Designing a Minibinder Against a HEPN Domain-Containing Protein

Our target is a HEPN domain-containing protein; the chain here may be just one domain of it. The binder is a minibinder of 64 residues, and we change it a mutation or two at a time, always working on the best design so far, which I'll call the parent.

Target sequence: MDNSLLDYCNEMASITSSYPDLQNRNIVGRAYYHAFHHAKFHLDSRLDWIQTTTKGGVHMQLYSKLKGYDKEVSSITKLNAEKLYSKLNALKKLRTRADYKLESVITKEIANFSIEESKRISELFIEI

Starting binder sequence: SVEDMSLEELAEVVKEKSKKYPDEAVRIVVEYAKVHGGSYEIIAQLIPYLSNKSLAKVLRLAFN

Computed backbone of the complex, before any changes:
Amino acid sequence: MDNSLLDYCNEMASITSSYPDLQNRNIVGRAYYHAFHHAKFHLDSRLDWIQTTTKGGVHMQLYSKLKGYDKEVSSITKLNAEKLYSKLNALKKLRTRADYKLESVITKEIANFSIEESKRISELFIEI
Amino acid sequence: SVEDMSLEELAEVVKEKSKKYPDEAVRIVVEYAKVHGGSYEIIAQLIPYLSNKSLAKVLRLAFN
């Protein structure tokens, strides 16, 4: 699995920037994409859920499946699916703030949260 | 008391207080995290209800 986006996030988080809000927004966005890419790969290819009846783009299909998970059609537990949904949804919401809410500052603490949750999502899919 | 709260109950309290009483919402989340063992799972559930300012305070006070 490609980890370059997460590696980039960790590298940027260690550097003092003249534009800390912009740097943190970039980190949040890339941490989300890392987590989303890993989740899509594992759910589509390893865990027996490839399809949903939900209409919409790839993001909505993934989240609908995690939110509405039924044990009978997947090898992962309902508890793990709910945990993955919560983490991915949290990162998605932070990415939306980073992209569109210019009046709100994205702090280093928020960027670090996004990095850690993104890492845990990719680790969780490895261990399922 | 926070010892007896579920995470769902905490989320409802935070949802109710976050706009009018943001510092109280922060205090309750930090207290909850300290009592129940601070984990980012708690924070993930609460992000929809916390401003970036409140979220940053929670992360600093509960995980620092």

Nothing here has been measured in a lab: the structures are computed, and each verdict comes from how well a structure prediction model rates the interface.

Let's see how the starting design sits. It uses its third and fourth helices and the short loop between them. On the target it meets one helical stretch from K83 to R97, another from E109 to E117, and the loop at S104 to T107. The middle of that surface is greasy, with A90, L94, I110 and F113. Around it sit charges: K87, K93 and R97 are positive, while E109, E116 and E117 are negative.

On binder helix 3, Y40 lies against F113, E116 and E117. E41 makes a salt bridge with K87, though it also sits near the like-charged E117. I43 covers F113, I47 reaches A90, L94 and F113, and P48 rests on K93. The backbones of I47 and L50 hydrogen-bond to R97. On helix 4, N52 hydrogen-bonds to R97 and to the backbone of V105, L55 touches I110, A56 meets T107, and L59 covers E109, I110 and F113.

Before each verdict, try a guess of your own.

Round 1. We start on helix 3 with E41->Y/A44->F. The E41->Y/A44->F variant binds the target far worse, probably. In the parent, E41 pairs with K87, and the small A44 only grazes S86, A90 and F113. With the two aromatics in place, the model can't settle on a placement, so there are no new contacts to trust. One plausible reason is that tyrosine has no negative charge to offer K87. Since the mutations arrive together, we can't say which does the harm. The parent stays.

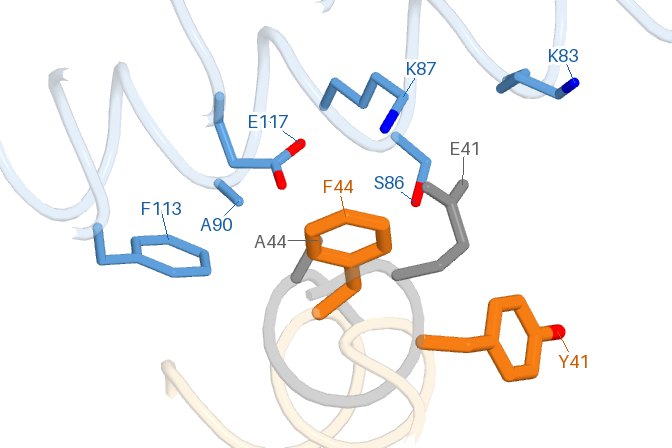
E41->Y and A44->F in close-up, with the old side chains in gray, the new ones in orange and target residues, including K87, A90 and F113, in blue. Dashes in these pictures mark polar contacts in a single prediction; only those that persist from model to model count as bonds in the text.

Round 2. Next is Y40->K, at the edge of the interface on helix 3. Relative to the parent, Y40->K is predicted to bind less well. Y40 lies on F113 and alongside the acids E116 and E117. On paper a lysine could suit those acids, but the model gives no dependable position for K40. My inference is that the aromatic ring matters here, and that a positive charge doesn't make up for losing it. The parent stays.

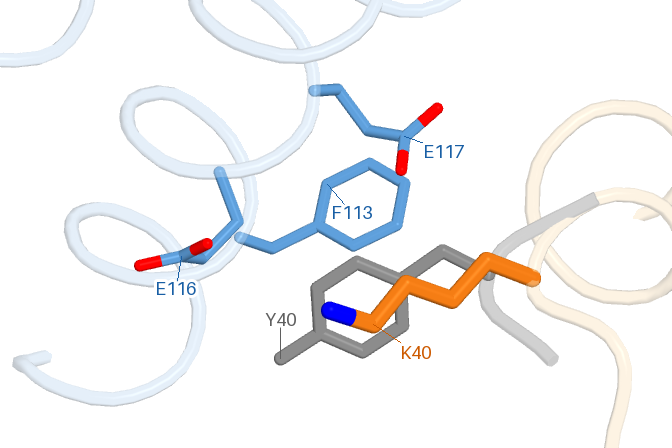
Y40->K in close-up, with target residues F113, E116 and E117.

Round 3. Now the loop between the helices, with S51->L. In this binder, S51->L is predicted to reduce binding. S51 does very little in the parent, just skimming R97, so you might expect a free choice here. Yet the model loses confidence in the whole placement once leucine goes in. The contacts don't tell us why, so I'll leave it unexplained. The parent stays.

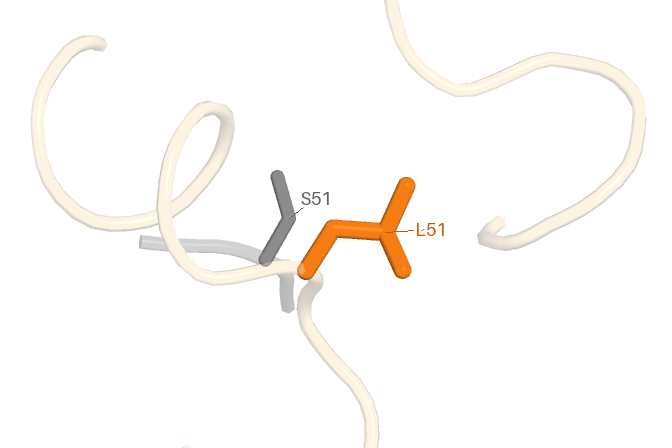
S51->L in close-up, with no target residue close enough to be drawn.

Round 4. Evaluated P48->W/L59->Y. This binder is predicted to bind far more weakly than the parent. P48, late in helix 3, rests on K93. L59, on helix 4, covers E109, I110 and F113. Both replacements are large aromatics, and neither has a reliable position in the model. Sheer bulk may be the trouble, but that's an inference, and the pair can't be split into separate effects. The parent stays.

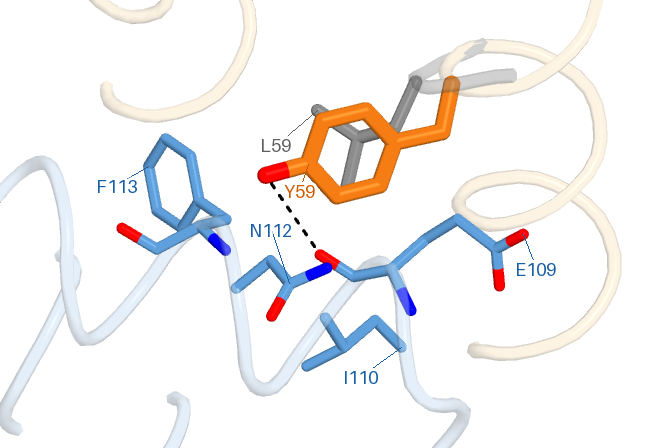
L59->Y in close-up, with target residues E109, I110, N112 and F113.

Round 5. The same two positions again, this time with P48->L/L59->R. If I had to sum up P48->L/L59->R in a word, it'd be worse, and by a wide margin, as predicted. The parent has proline on K93 and leucine on I110 and F113. The variant has no trustworthy pose to compare. A likely reason is that arginine puts a charge where the parent has a greasy side chain against greasy neighbors, though E109 is close by too. P48->L could share the blame. The parent stays.

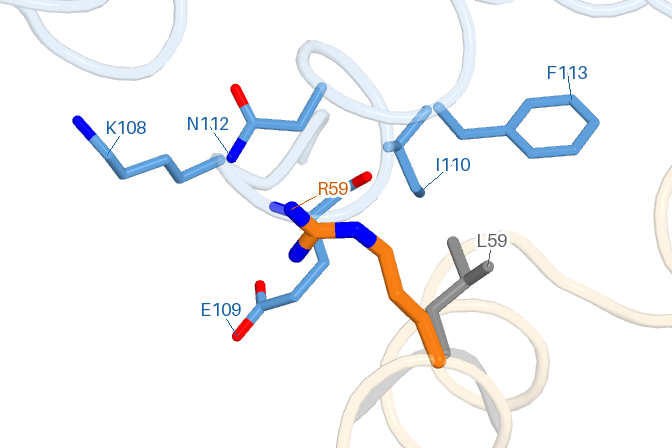
L59->R in close-up, laid onto the earlier design's pose, with target residues K108, E109, I110, N112 and F113.

Round 6. Two conservative swaps: I47->V on helix 3 and R60->K on helix 4. The I47->V/R60->K variant binds the target far better, probably. V47 keeps everything I47 had: packing on A90, L94 and F113, plus the backbone hydrogen bond to R97. K60 grazes E109 just as R60 did. Nearby, L55 now reaches L94 as well as I110, and E41 no longer crowds E117. Those shifts may help, but they don't tell us which mutation deserves the credit. Both are carried forward, and this is the new parent.

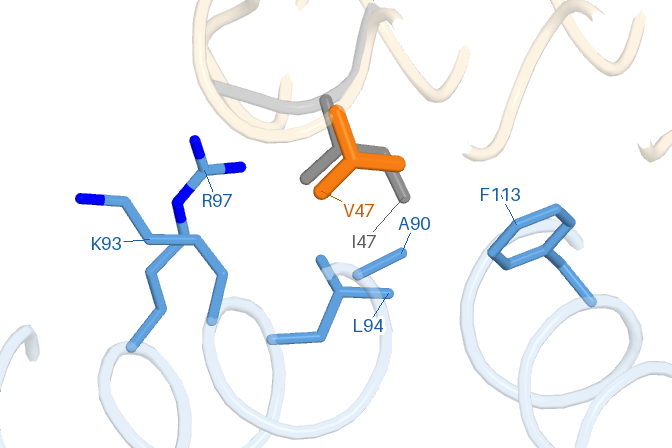
I47->V in close-up, with target residues A90, K93, L94, R97 and F113.

Round 7. We trim a greasy residue on helix 4 with L55->V. Relative to the parent, L55->V is predicted to bind less well. L55 touches L94 and I110; V55 keeps only I110. Other contacts go too: V47 no longer packs on F113, and N52 loses its hydrogen bond to the backbone of V105. The simplest inference is size, since valine is shorter and covers less of the target. L55 stays, and so does the parent.

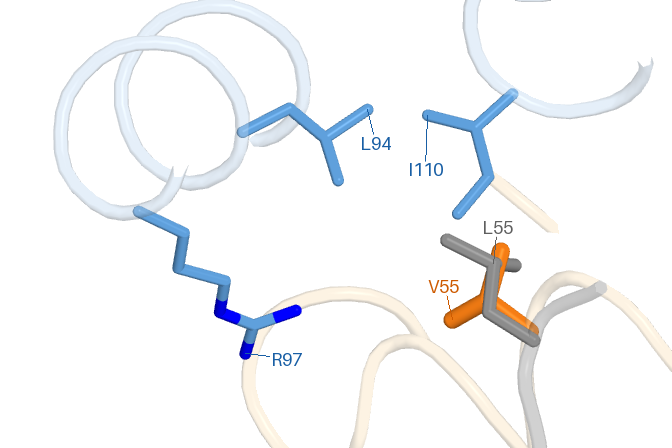
L55->V in close-up, with target residues L94, R97 and I110.

Round 8. Here we pair Y40->L with L55->Y. In this binder, Y40->L/L55->Y is predicted to reduce binding by a large amount. In the parent, Y40 lies on F113, E116 and E117, while L55 fits against L94 and I110. The variant swaps a ring for a greasy chain at one site and does the reverse at the other, and the model finds no dependable arrangement. Losing the ring at 40 is one candidate reason, but Y55 may be just as much at fault. The parent stays.

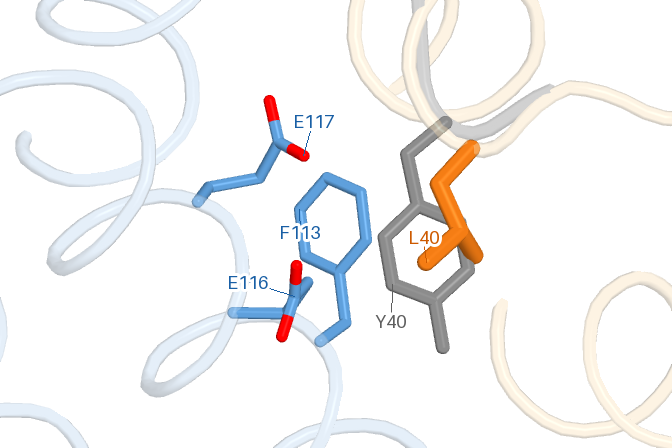
Y40->L in close-up, laid onto the earlier design's pose, with target residues F113, E116 and E117.

Round 9. Evaluated A44->E/L59->V. This binder is predicted to bind far more weakly than the parent. A44 is a small residue that lightly touches S86, K87, A90, F113 and E117, and L59 covers E109, I110 and F113. The variant has no confident placement. Valine is smaller than leucine, so thinner cover at 59 could contribute, but E44 changes size and charge in the same round, and nothing here separates them. The parent stays.

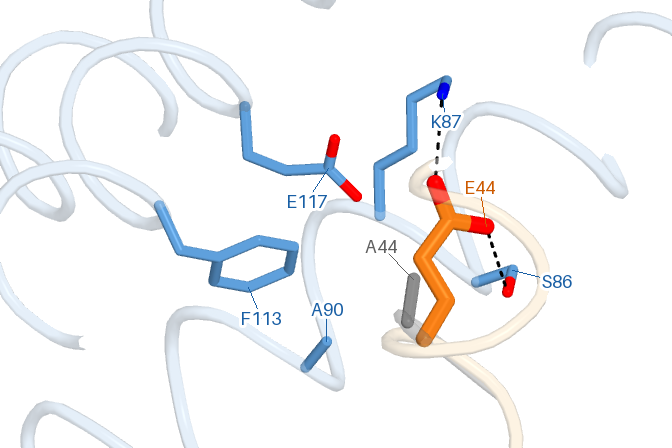
A44->E in close-up, with target residues S86, K87, A90, F113 and E117.

Round 10. Now A44->G together with N52->V. If I had to sum up A44->G/N52->V in a word, it'd be worse, at least as predicted. This time there's a pose to read. G44 keeps only faint touches to A90 and F113. V52 still packs on S104, and now on R97 and I106, but both hydrogen bonds made by N52 are gone, the one to R97 and the one to the backbone of V105. Valine's side chain can't form them, which is a reasonable explanation, although A44->G may add to the loss. The parent stays.

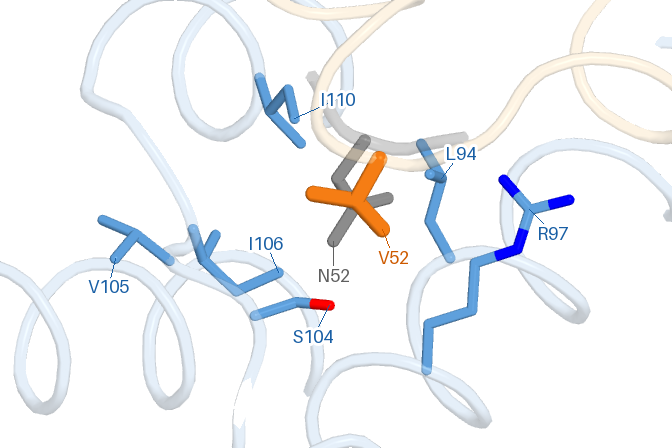
N52->V in close-up, with target residues including R97, S104, V105, I106 and I110.

Round 11. A charge reversal on helix 3: E41->K. The E41->K variant binds the target far worse, probably. E41 makes a salt bridge with K87. K41 makes no steady contact with the target at all, presumably because two positive charges repel. Elsewhere, K60 now packs on E109, while L55 lets go of L94. This is a single mutation, so the predicted drop belongs to it. The parent stays.

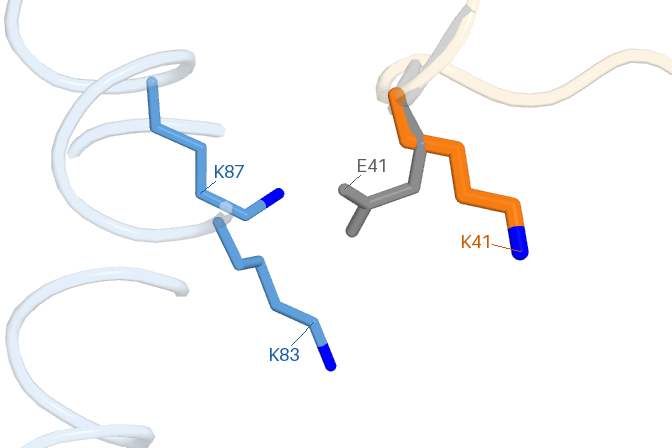
E41->K in close-up, with target residues K83 and K87.

Round 12. A subtle one on helix 4, L59->I. Relative to the parent, L59->I is predicted to bind less well. I59 still packs on E109, I110 and F113, exactly the partners L59 had. The one listed loss is next door, where L55 no longer reaches L94. The two side chains are equally greasy and equal in size, so I'd infer that shape makes the difference. The parent stays.

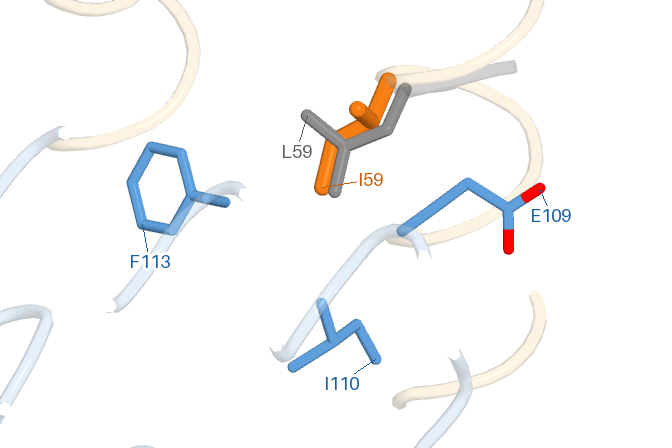
L59->I in close-up, with target residues E109, I110 and F113.

Round 13. Back to position 41, with E41->D. In this binder, E41->D is predicted to boost binding. D41 holds the salt bridge with K87, so the negative charge is still doing its job. It also sits near E117, which ought to be a small cost. Beside it, A44 now packs on K87 instead of just grazing it. That may be part of the gain, but the contacts don't fully explain why the shorter acid is preferred. E41->D is carried forward, giving us a new parent.

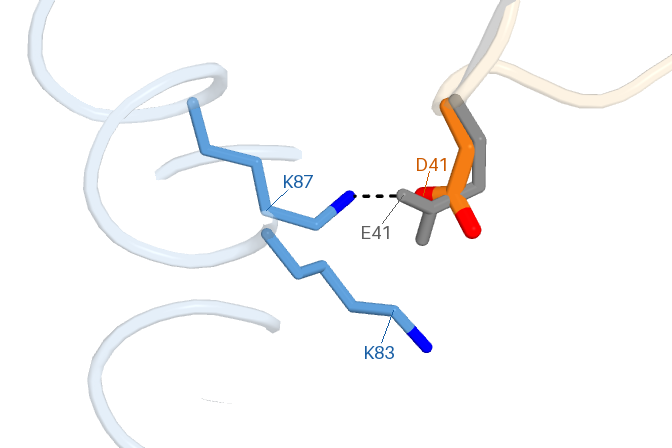
E41->D in close-up, with target residues K83 and K87.

Round 14. Position 40 again, with Y40->S. Evaluated on its own, this binder is predicted to bind more weakly than the parent. S40 is hardly idle: it hydrogen-bonds to K87, E117 and R120, and packs on R120. But the packing on F113 and E116 is gone, and nearby V47 loses F113 and L55 loses L94. The inference is that small polar serine can't replace the broad ring, even with new hydrogen bonds. The parent stays.

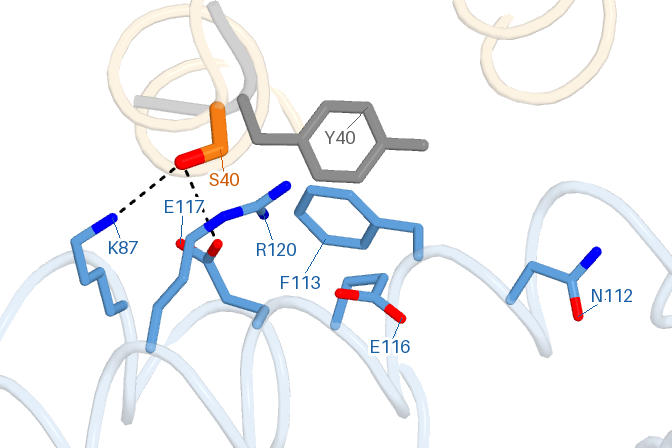
Y40->S in close-up, with target residues including K87, F113, E116, E117 and R120.

Round 15. A gentler change at the same place: Y40->M. If I had to sum up Y40->M in a word, it'd be worse, again as a prediction. M40 packs on the same three residues as Y40: F113, E116 and E117. So the contacts alone don't account for the drop. What methionine lacks is the aromatic ring, and that's my best inference. The parent stays.

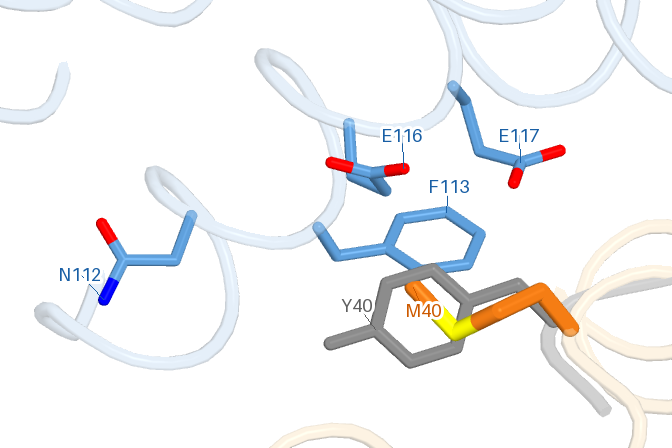
Y40->M in close-up, with target residues N112, F113, E116 and E117.

Round 16. Over to helix 2, with V35->A. The V35->A variant binds the target about equally well, probably. V35 has no steady contact with the target, and neither does A35. With nothing at the interface to gain or lose, a flat result is easy to accept. The mutation isn't carried forward, so the parent stays.

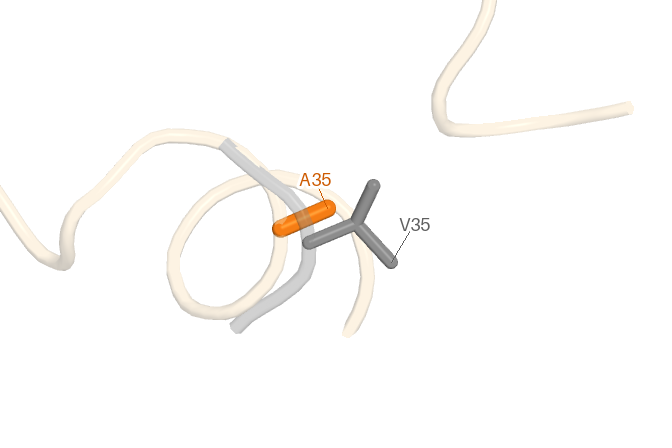
V35->A in close-up, with no target residue close enough to be drawn.

So the best design is the parent from round 13, carrying I47->V, R60->K and E41->D. It is predicted to bind far better than the starting design.

Final binder sequence: SVEDMSLEELAEVVKEKSKKYPDEAVRIVVEYAKVHGGSYDIIAQLVPYLSNKSLAKVLKLAFN

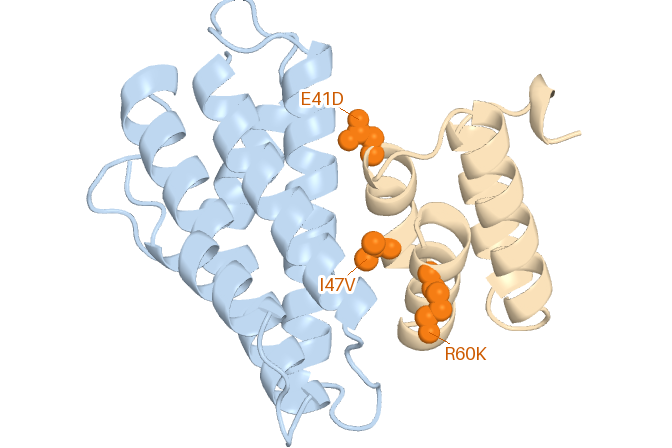
The whole final complex, with the target in pale blue, the binder in pale orange and the side chains that differ from the start as orange spheres.

What does this target want from a binder, as far as the predictions go? At position 40 they favor a tyrosine against F113, E116 and E117. Lysine, serine and methionine are each predicted to do worse alone, and leucine is predicted to fail in company. At 41 they favor an acid facing K87: aspartate over glutamate, with lysine far behind.

Along the greasy center, the predictions favor leucine at 55, to reach L94 and I110, and leucine at 59, over I110 and F113. Trimming 55 to valine or reshaping 59 to isoleucine is predicted to cost something even alone. Larger, charged or smaller choices at 59 also fare badly in the model, but always alongside another mutation. Valine at 47 and lysine at 60 belong to a strong predicted gain that we can't divide between them.

Near R97, asparagine at 52 looks worth keeping for its two hydrogen bonds, though its only test also changed 44. Alanine at 44 and proline at 48 are the safe picks on similar terms, as their replacements were only tried in pairs. Avoid leucine at 51, even though the serine there hardly meets the target. I43, L50 and A56 also touch the target, but went untested.

In short, the predictions favor a ring at 40, an acid at 41, and well-fitted leucines at 55 and 59. They warn against putting a positive charge opposite K87, and against assuming that a kept contact means a kept interface.